Side-chain edits in a minibinder against a DinB-like domain-containing protein

The target was a DinB-like domain-containing protein: MKRLLAFLLFSMFSAATLLAQKPNFIEGVGQGYDGEWTHVSRQLIALAEAIPADKYAWRPAPGVRSTGEVIMHIAGANFYFLSLMGQKLPPDFQSVDEEKVAPEKAKVVDWLKRSLDAAGNARAHVTAADLKKTAKFLDHTVTHDDIYLRMVIHNNEHMGQLVAYARMNGVVPPWSEK

The starting binder had 64 residues: MSKTEILKKVAREYAAKYGPLTEDQRKEVRRAFAYLKEVYGDTDNDLDFAFRARKILDAVAGRF

Predicted complex (target, then binder):
């Protein structure tokens, strides 16, 4: 009984400490792909949560994606990249109109988190042999390793875009807050 | 609706929303759509097929 109580208290303390951490500059450094994926995933979630709901329909110019459209594009792109490696789209995503969902912060953040979780889980179970498997990227033959690399790069491209969007709306990125 | 009809509908809607593709972009889309039909043309999931076509258009148009 004392060991079970100590385990539960330790687990609660550890979980609370992890939830309080922000994605600082050194997060994931030296941990390869998994470190970079963890870092950009936490940055994206932190930005999506910090940007207020009434800024999800905001766009910097006509013809440019709004905040919510950028985040839905990230989610859809993650599912698309995984599908090139054999993963099926979630059944409830197949009917999603990304632009119609985009103004709805709660739904957009949920889709982002689900897509990041799906990509992280796929990578966690990949073998070296799996990384050498081929897939088509448009009319190009690439490896699964190439697709995972493009995934982290693509998520980071839009992370930078969202930093700019946040700051244009008076929102300081959470890792920059005092 | 046939897979060819889905592709035509998606491409028309895309061009109406974001403007026409260049000739080189249209050539690239034709190659990618031919491959999409080869791999996914026999599926009965039109929503998944249309989703893939829109992602291809985003990629070729530089909107990805």
């Amino acid at each position: 009984m004392k060991r079970l109580l100590a385990f539960l208290l330790f687990s609660m303390f550890s979980a609370a400490t992890l939830l309080a951490q922000k994605p600082n500059f050194i997060e994931g450094v030296g941990q390869g792909y998994d470190g970079e994926w963890t870092h950009v995933s936490r940055q994206l979630i932190a930005l999506a949560e910090a940007i207020p709901a009434d800024k999800y329909a905001w766009r910097p110019a006509p013809g440019v994606r709004s905040t919510g459209e950028v985040i839905m594009h990230i989610a859809g792109a993650n599912f698309y990249f995984l599908s090139l490696m054999g993963q099926k789209l979630p059944p409830d995503f197949q009917s999603v109109d990304e632009e119609k969902v985009a103004p709805e912060k709660a739904k957009v953040v949920d889709w982002l988190k689900r897509s990041l979780d799906a990509a992280g889980n796929a990578r966690a179970h990949v073998t070296a042999a799996d990384l050498k498997k081929t897939a088509k990227f448009l009319d190009h033959t690439v490896t699964h390793d190439d697709i995972y690399l493009r995934m982290v790069i693509h998520n980071n491209e839009h992370m930078g875009q969202l930093v700019a969007y946040a700051r244009m709306n008076g929102v300081v990125p959470p890792w920059s807050e005092k | 609706m046939s897979k060819t009809e889905i592709l035509k509908k998606v491409a028309r809607e895309y061009a109406a929303k974001y403007g026409p593709l260049t000739e080189d972009q249209r050539k690239e889309v034709r190659r990618a759509f031919a491959y999409l039909k080869e791999v996914y043309g026999d599926t009965d999931n039109d929503l998944d097929f249309a989703f893939r076509a829109r992602k291809i258009l985003d990629a070729v148009a530089g909107r990805f």

The site centred on a helical surface of the target that included G76, Y80, F81 and F93, with loop residues L89 and L138 adding nonpolar surface. Target R65, E98, E99, K136 and D139 supplied charges. The binder made most of its contacts through its third helix.

All structures and binding effects here were predicted rather than measured, and may be mistaken. Each variant was made from, and compared with, the best design so far, called the template.

The F51L variant was predicted to bind less tightly than the template. In binder helix 3, phenylalanine lay against target G76, Y80, L89 and F93, whereas leucine reached only L89 and F93. The broad ring was probably needed to span this patch.

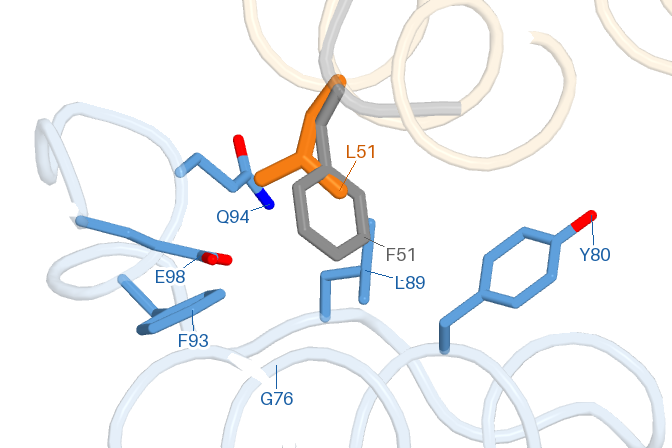
F51L beside target G76, Y80, L89 and F93, with the old side chain gray, the new one orange and target residues blue. Each close-up shows one of several predicted models, with close polar atoms joined by dashes; some don't hold up in repeat predictions, and the text doesn't count them.

When K55R was introduced in helix 3, the modelled complex was far weaker. Arginine kept lysine's contacts with target G76 and Y80 and its salt bridge to E98, and added a hydrogen bond to H73. These contacts did not explain the loss, but conserving charge was clearly no guarantee of a safe edit.

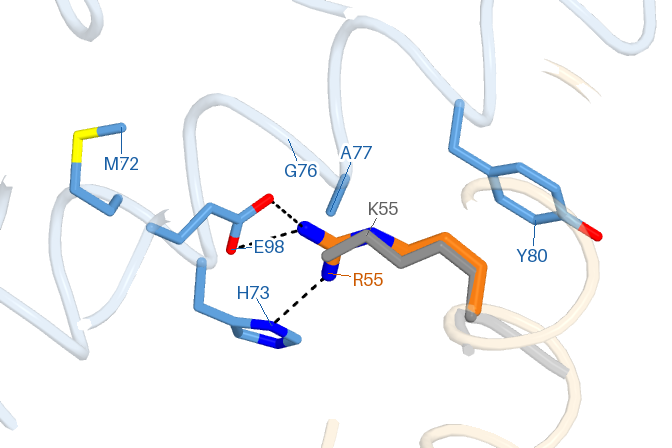
K55R among target H73, G76, Y80 and E98.

With Y35D in the binder, computed binding held steady. Tyrosine in helix 2 rested against target K136, while aspartate only grazed K136, L138 and D139. The ring appeared dispensable, but a tie left the template unchanged.

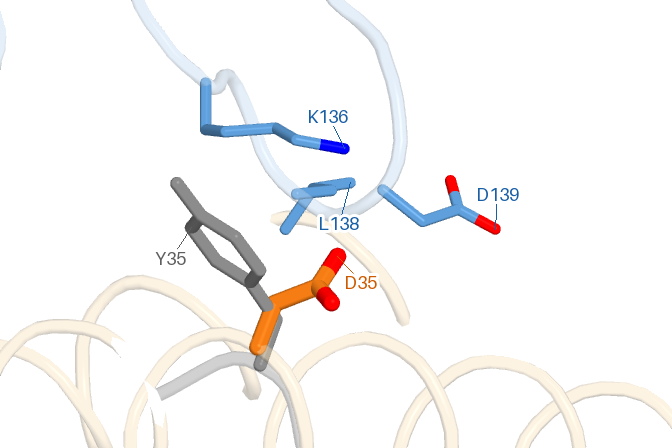
Y35D near target K136, L138 and D139.

R31H was predicted to be binding-neutral. This helix 2 position exchanged a salt bridge to target D139 for a hydrogen bond and close contact with the same residue, which may have compensated.

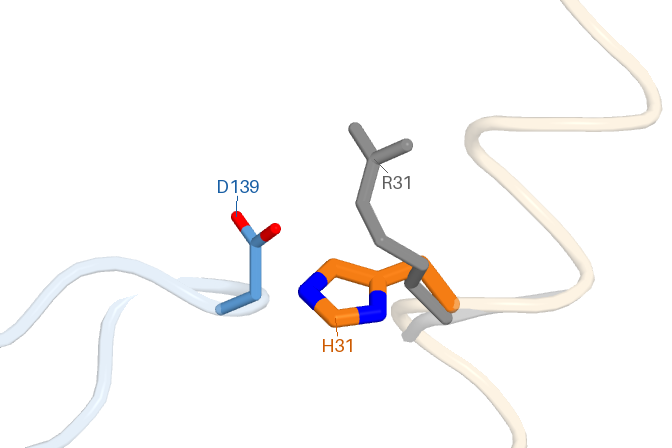
R31H beside target D139.

Once K17N was made, the binder was expected to grip the target more loosely than the template did. Lysine in helix 1 formed a salt bridge with target E99, while the shorter, neutral asparagine found no lasting partner. Losing the charge pair probably accounted for the decline.

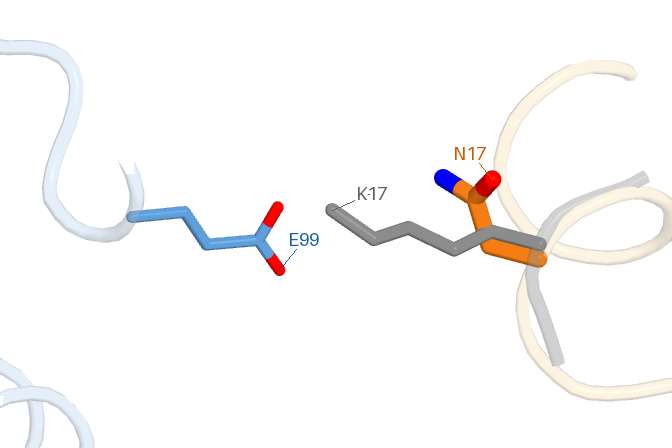
K17N near target E99.

The F51Y variant was predicted to bind less avidly than the template. Tyrosine kept contact with target G76, L89 and F93 and hydrogen-bonded to the G76 backbone, but lost Y80. Both replacements for binder F51 thus gave up target Y80, suggesting that this contact mattered more than an added hydrogen bond.

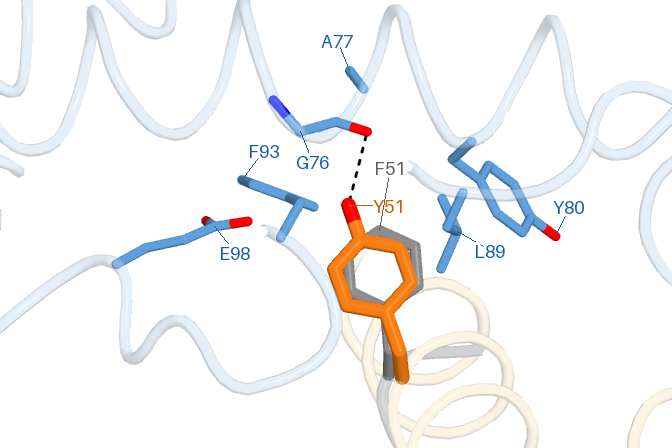
F51Y among target G76, Y80, L89 and F93.

The F64R variant was predicted to bind far less tightly than the template. The binder's terminal phenylalanine nestled among target H73, A77, Y80, F81 and H154. Arginine instead formed a salt bridge with target E157 and, through its backbone, a hydrogen bond to Q161. Binder R63 also settled against target R65, while binder A59 lost target L138. The new polar contacts apparently could not replace a ring in a largely aromatic pocket.

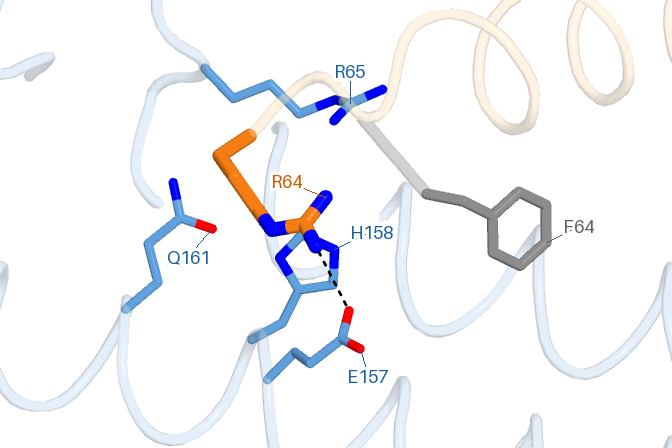
F64R near target R65, E157, H158 and Q161, with the old binder laid onto the new pose.

When A59I was introduced, the modelled complex was tighter. Alanine in helix 3 touched only target L138, whereas isoleucine also reached Y80 and F137. The larger nonpolar side chain probably filled space that a methyl group had left open. This variant became the template.

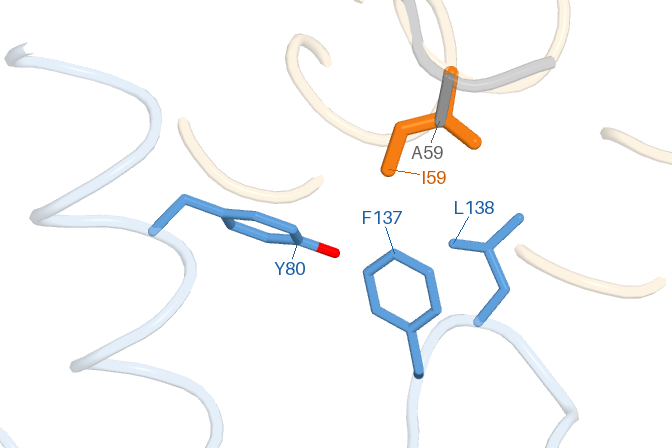
A59I among target Y80, F137 and L138.

With V29A added, computed binding stayed level. Neither residue at this helix 2 position made lasting contact with the target. Binder Y35 picked up a contact with target D139, to no evident benefit.

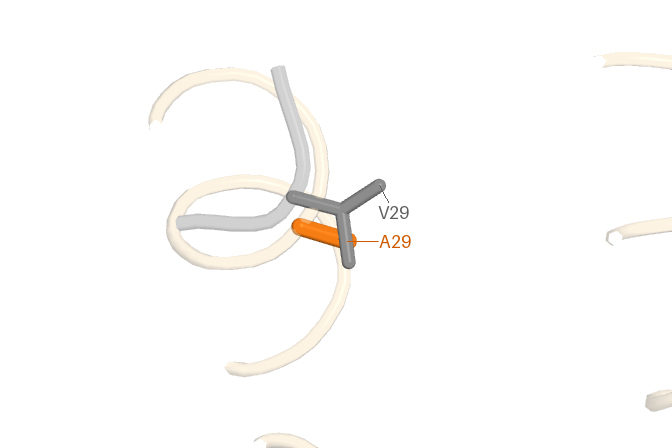
V29A, with no target residue close enough to be drawn.

E28R was neutral for predicted binding. Glutamate in helix 2 only brushed target L138, and arginine had no consistent partner, so the charge reversal probably lay too far to the edge to matter.

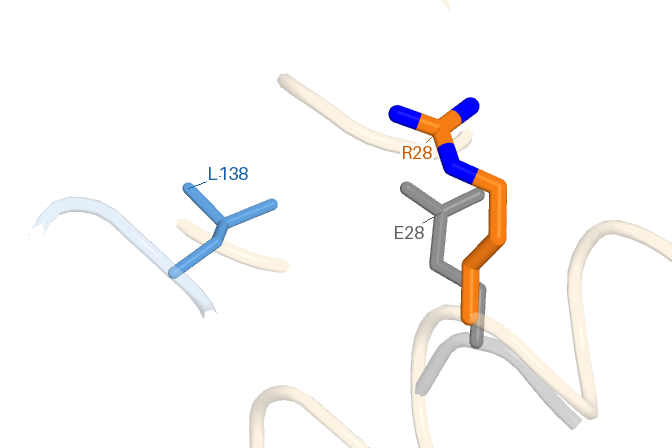
E28R near target L138.

Once Y40F was made, the binder was expected to hold on about as tightly as the template. Tyrosine in helix 2 skimmed target S83, while phenylalanine leaned on L84. Binder V39 gained contact with target K136, and binder D48 with target L89 and Q94, but binder I59 lost target F137. These shifts may have cancelled out.

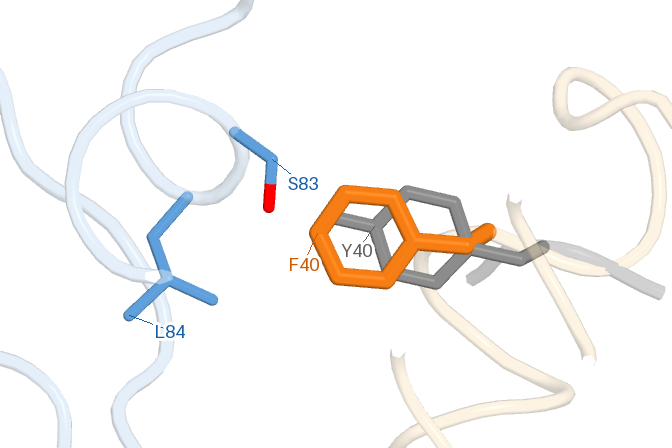
Y40F beside target S83 and L84.

The Y18H variant was expected to bind about as well as the template. Tyrosine in helix 1 hydrogen-bonded to target E99, which histidine scarcely reached. That bond seemed less important than the salt bridge from binder K17 to the same glutamate.

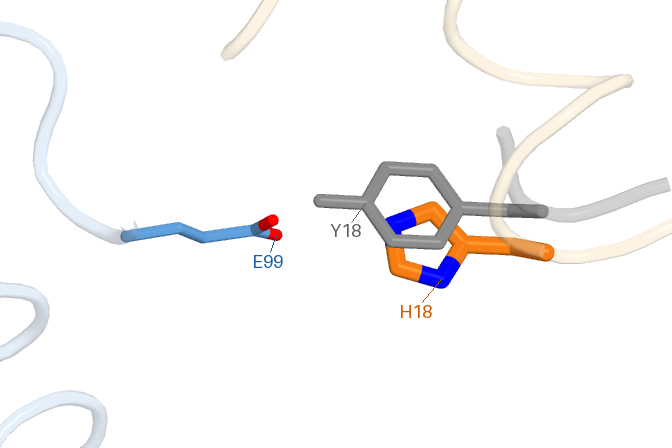
Y18H near target E99.

The Y35V variant was predicted to bind more tightly than the template. Valine kept the contact with target K136 and added one with D139, against which binder R31 now also rested. A compact nonpolar side chain may have fitted here more snugly than either bulky tyrosine or charged aspartate. Y35V joined A59I in the template.

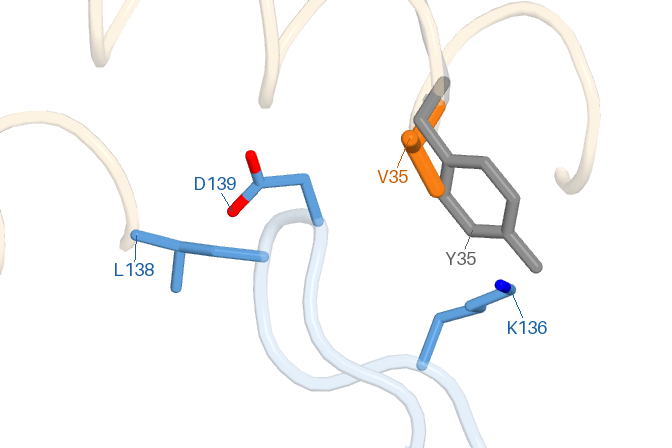
Y35V beside target K136, L138 and D139.

When R52M was introduced in helix 3, the modelled complex was no different in strength. Methionine still lay against target Y80 and S83 but lacked arginine's hydrogen bond to S83. Binder D48 gained hydrogen bonds to target Q94 and the L89 backbone, while binder N45 lost target Q94 and binder I56 lost target L138. With so much shifting, the worth of the S83 bond remained unclear.

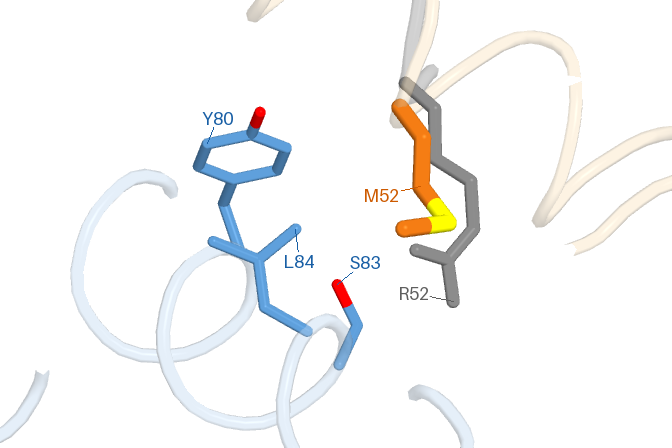
R52M beside target Y80, S83 and L84.

With A32Y in helix 2, computed binding was steady. Tyrosine kept alanine's contact with target L138 and extended to D139. Binder V39 and D48 gained contacts, but binder R31, N45 and I59 lost some, including that of I59 with target F137. The added bulk seemed merely to redistribute the interface.

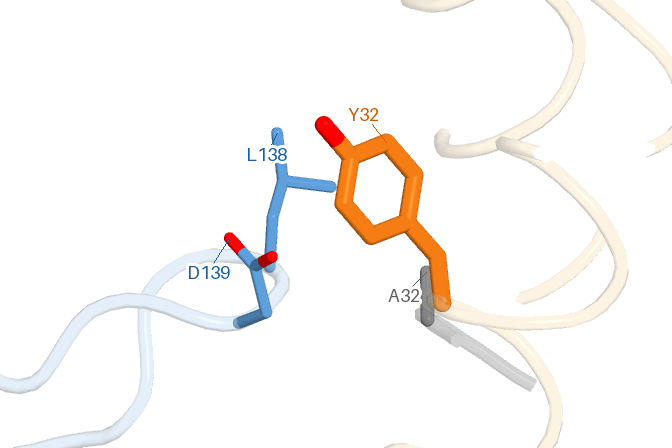
A32Y beside target L138 and D139.

L47K was predicted to be neither a gain nor a loss. Both residues at this helix 3 position lay against target Q94, with lysine's hydrocarbon stem presumably standing in for leucine.

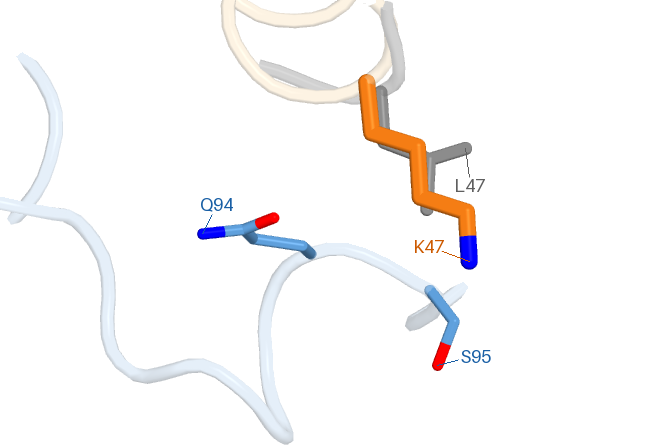
L47K beside target Q94 and S95.

Once D48V was made, the binder was expected to grip more tightly than the template did. Aspartate in helix 3 had only glancing contact with target L89, whereas valine sat against Q94. Valine probably offered a closer fit without the cost of drawing a charge out of water. The edit was kept.

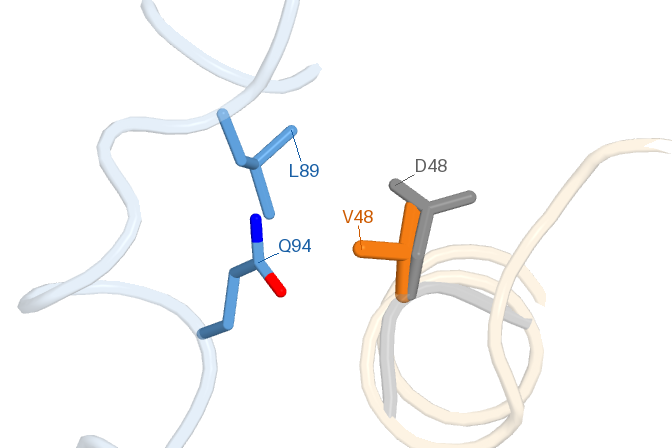
D48V near target L89 and Q94.

The best design overall, Y35V/D48V/A59I, was predicted to bind far better than the start, with a confidently modelled interface: MSKTEILKKVAREYAAKYGPLTEDQRKEVRRAFAVLKEVYGDTDNDLVFAFRARKILDIVAGRF

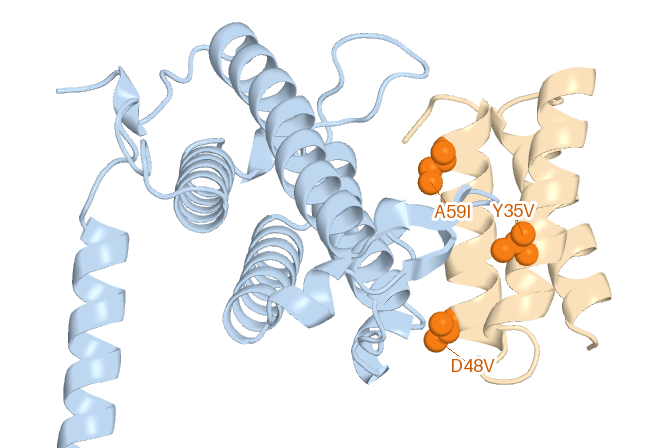
The whole final complex, with the target pale blue, the binder pale orange and the Y35V/D48V/A59I side chains as orange spheres.

Against this target, the predictions favored a nonpolar core around target Y80, built from binder F51, I59 and F64. Phenylalanine outperformed the replacements tried at 51 and 64, and isoleucine at 59 reached from target Y80 to F137 and L138. They also favored valine at binder positions 35 and 48, facing target K136 and D139 in one case and Q94 in the other, and lysine at 17 and 55, paired with target E99 and E98 respectively.

Binder positions 18, 28, 29, 31, 32, 40, 47 and 52 each tolerated the one edit tried, without predicted gain. The models argued most strongly against arginine at 55 or 64, and also against removing the charge at 17 or giving up the contact between binder position 51 and target Y80. New hydrogen bonds did not by themselves improve predicted binding, and every gain came from a branched nonpolar side chain that made closer contact with the target.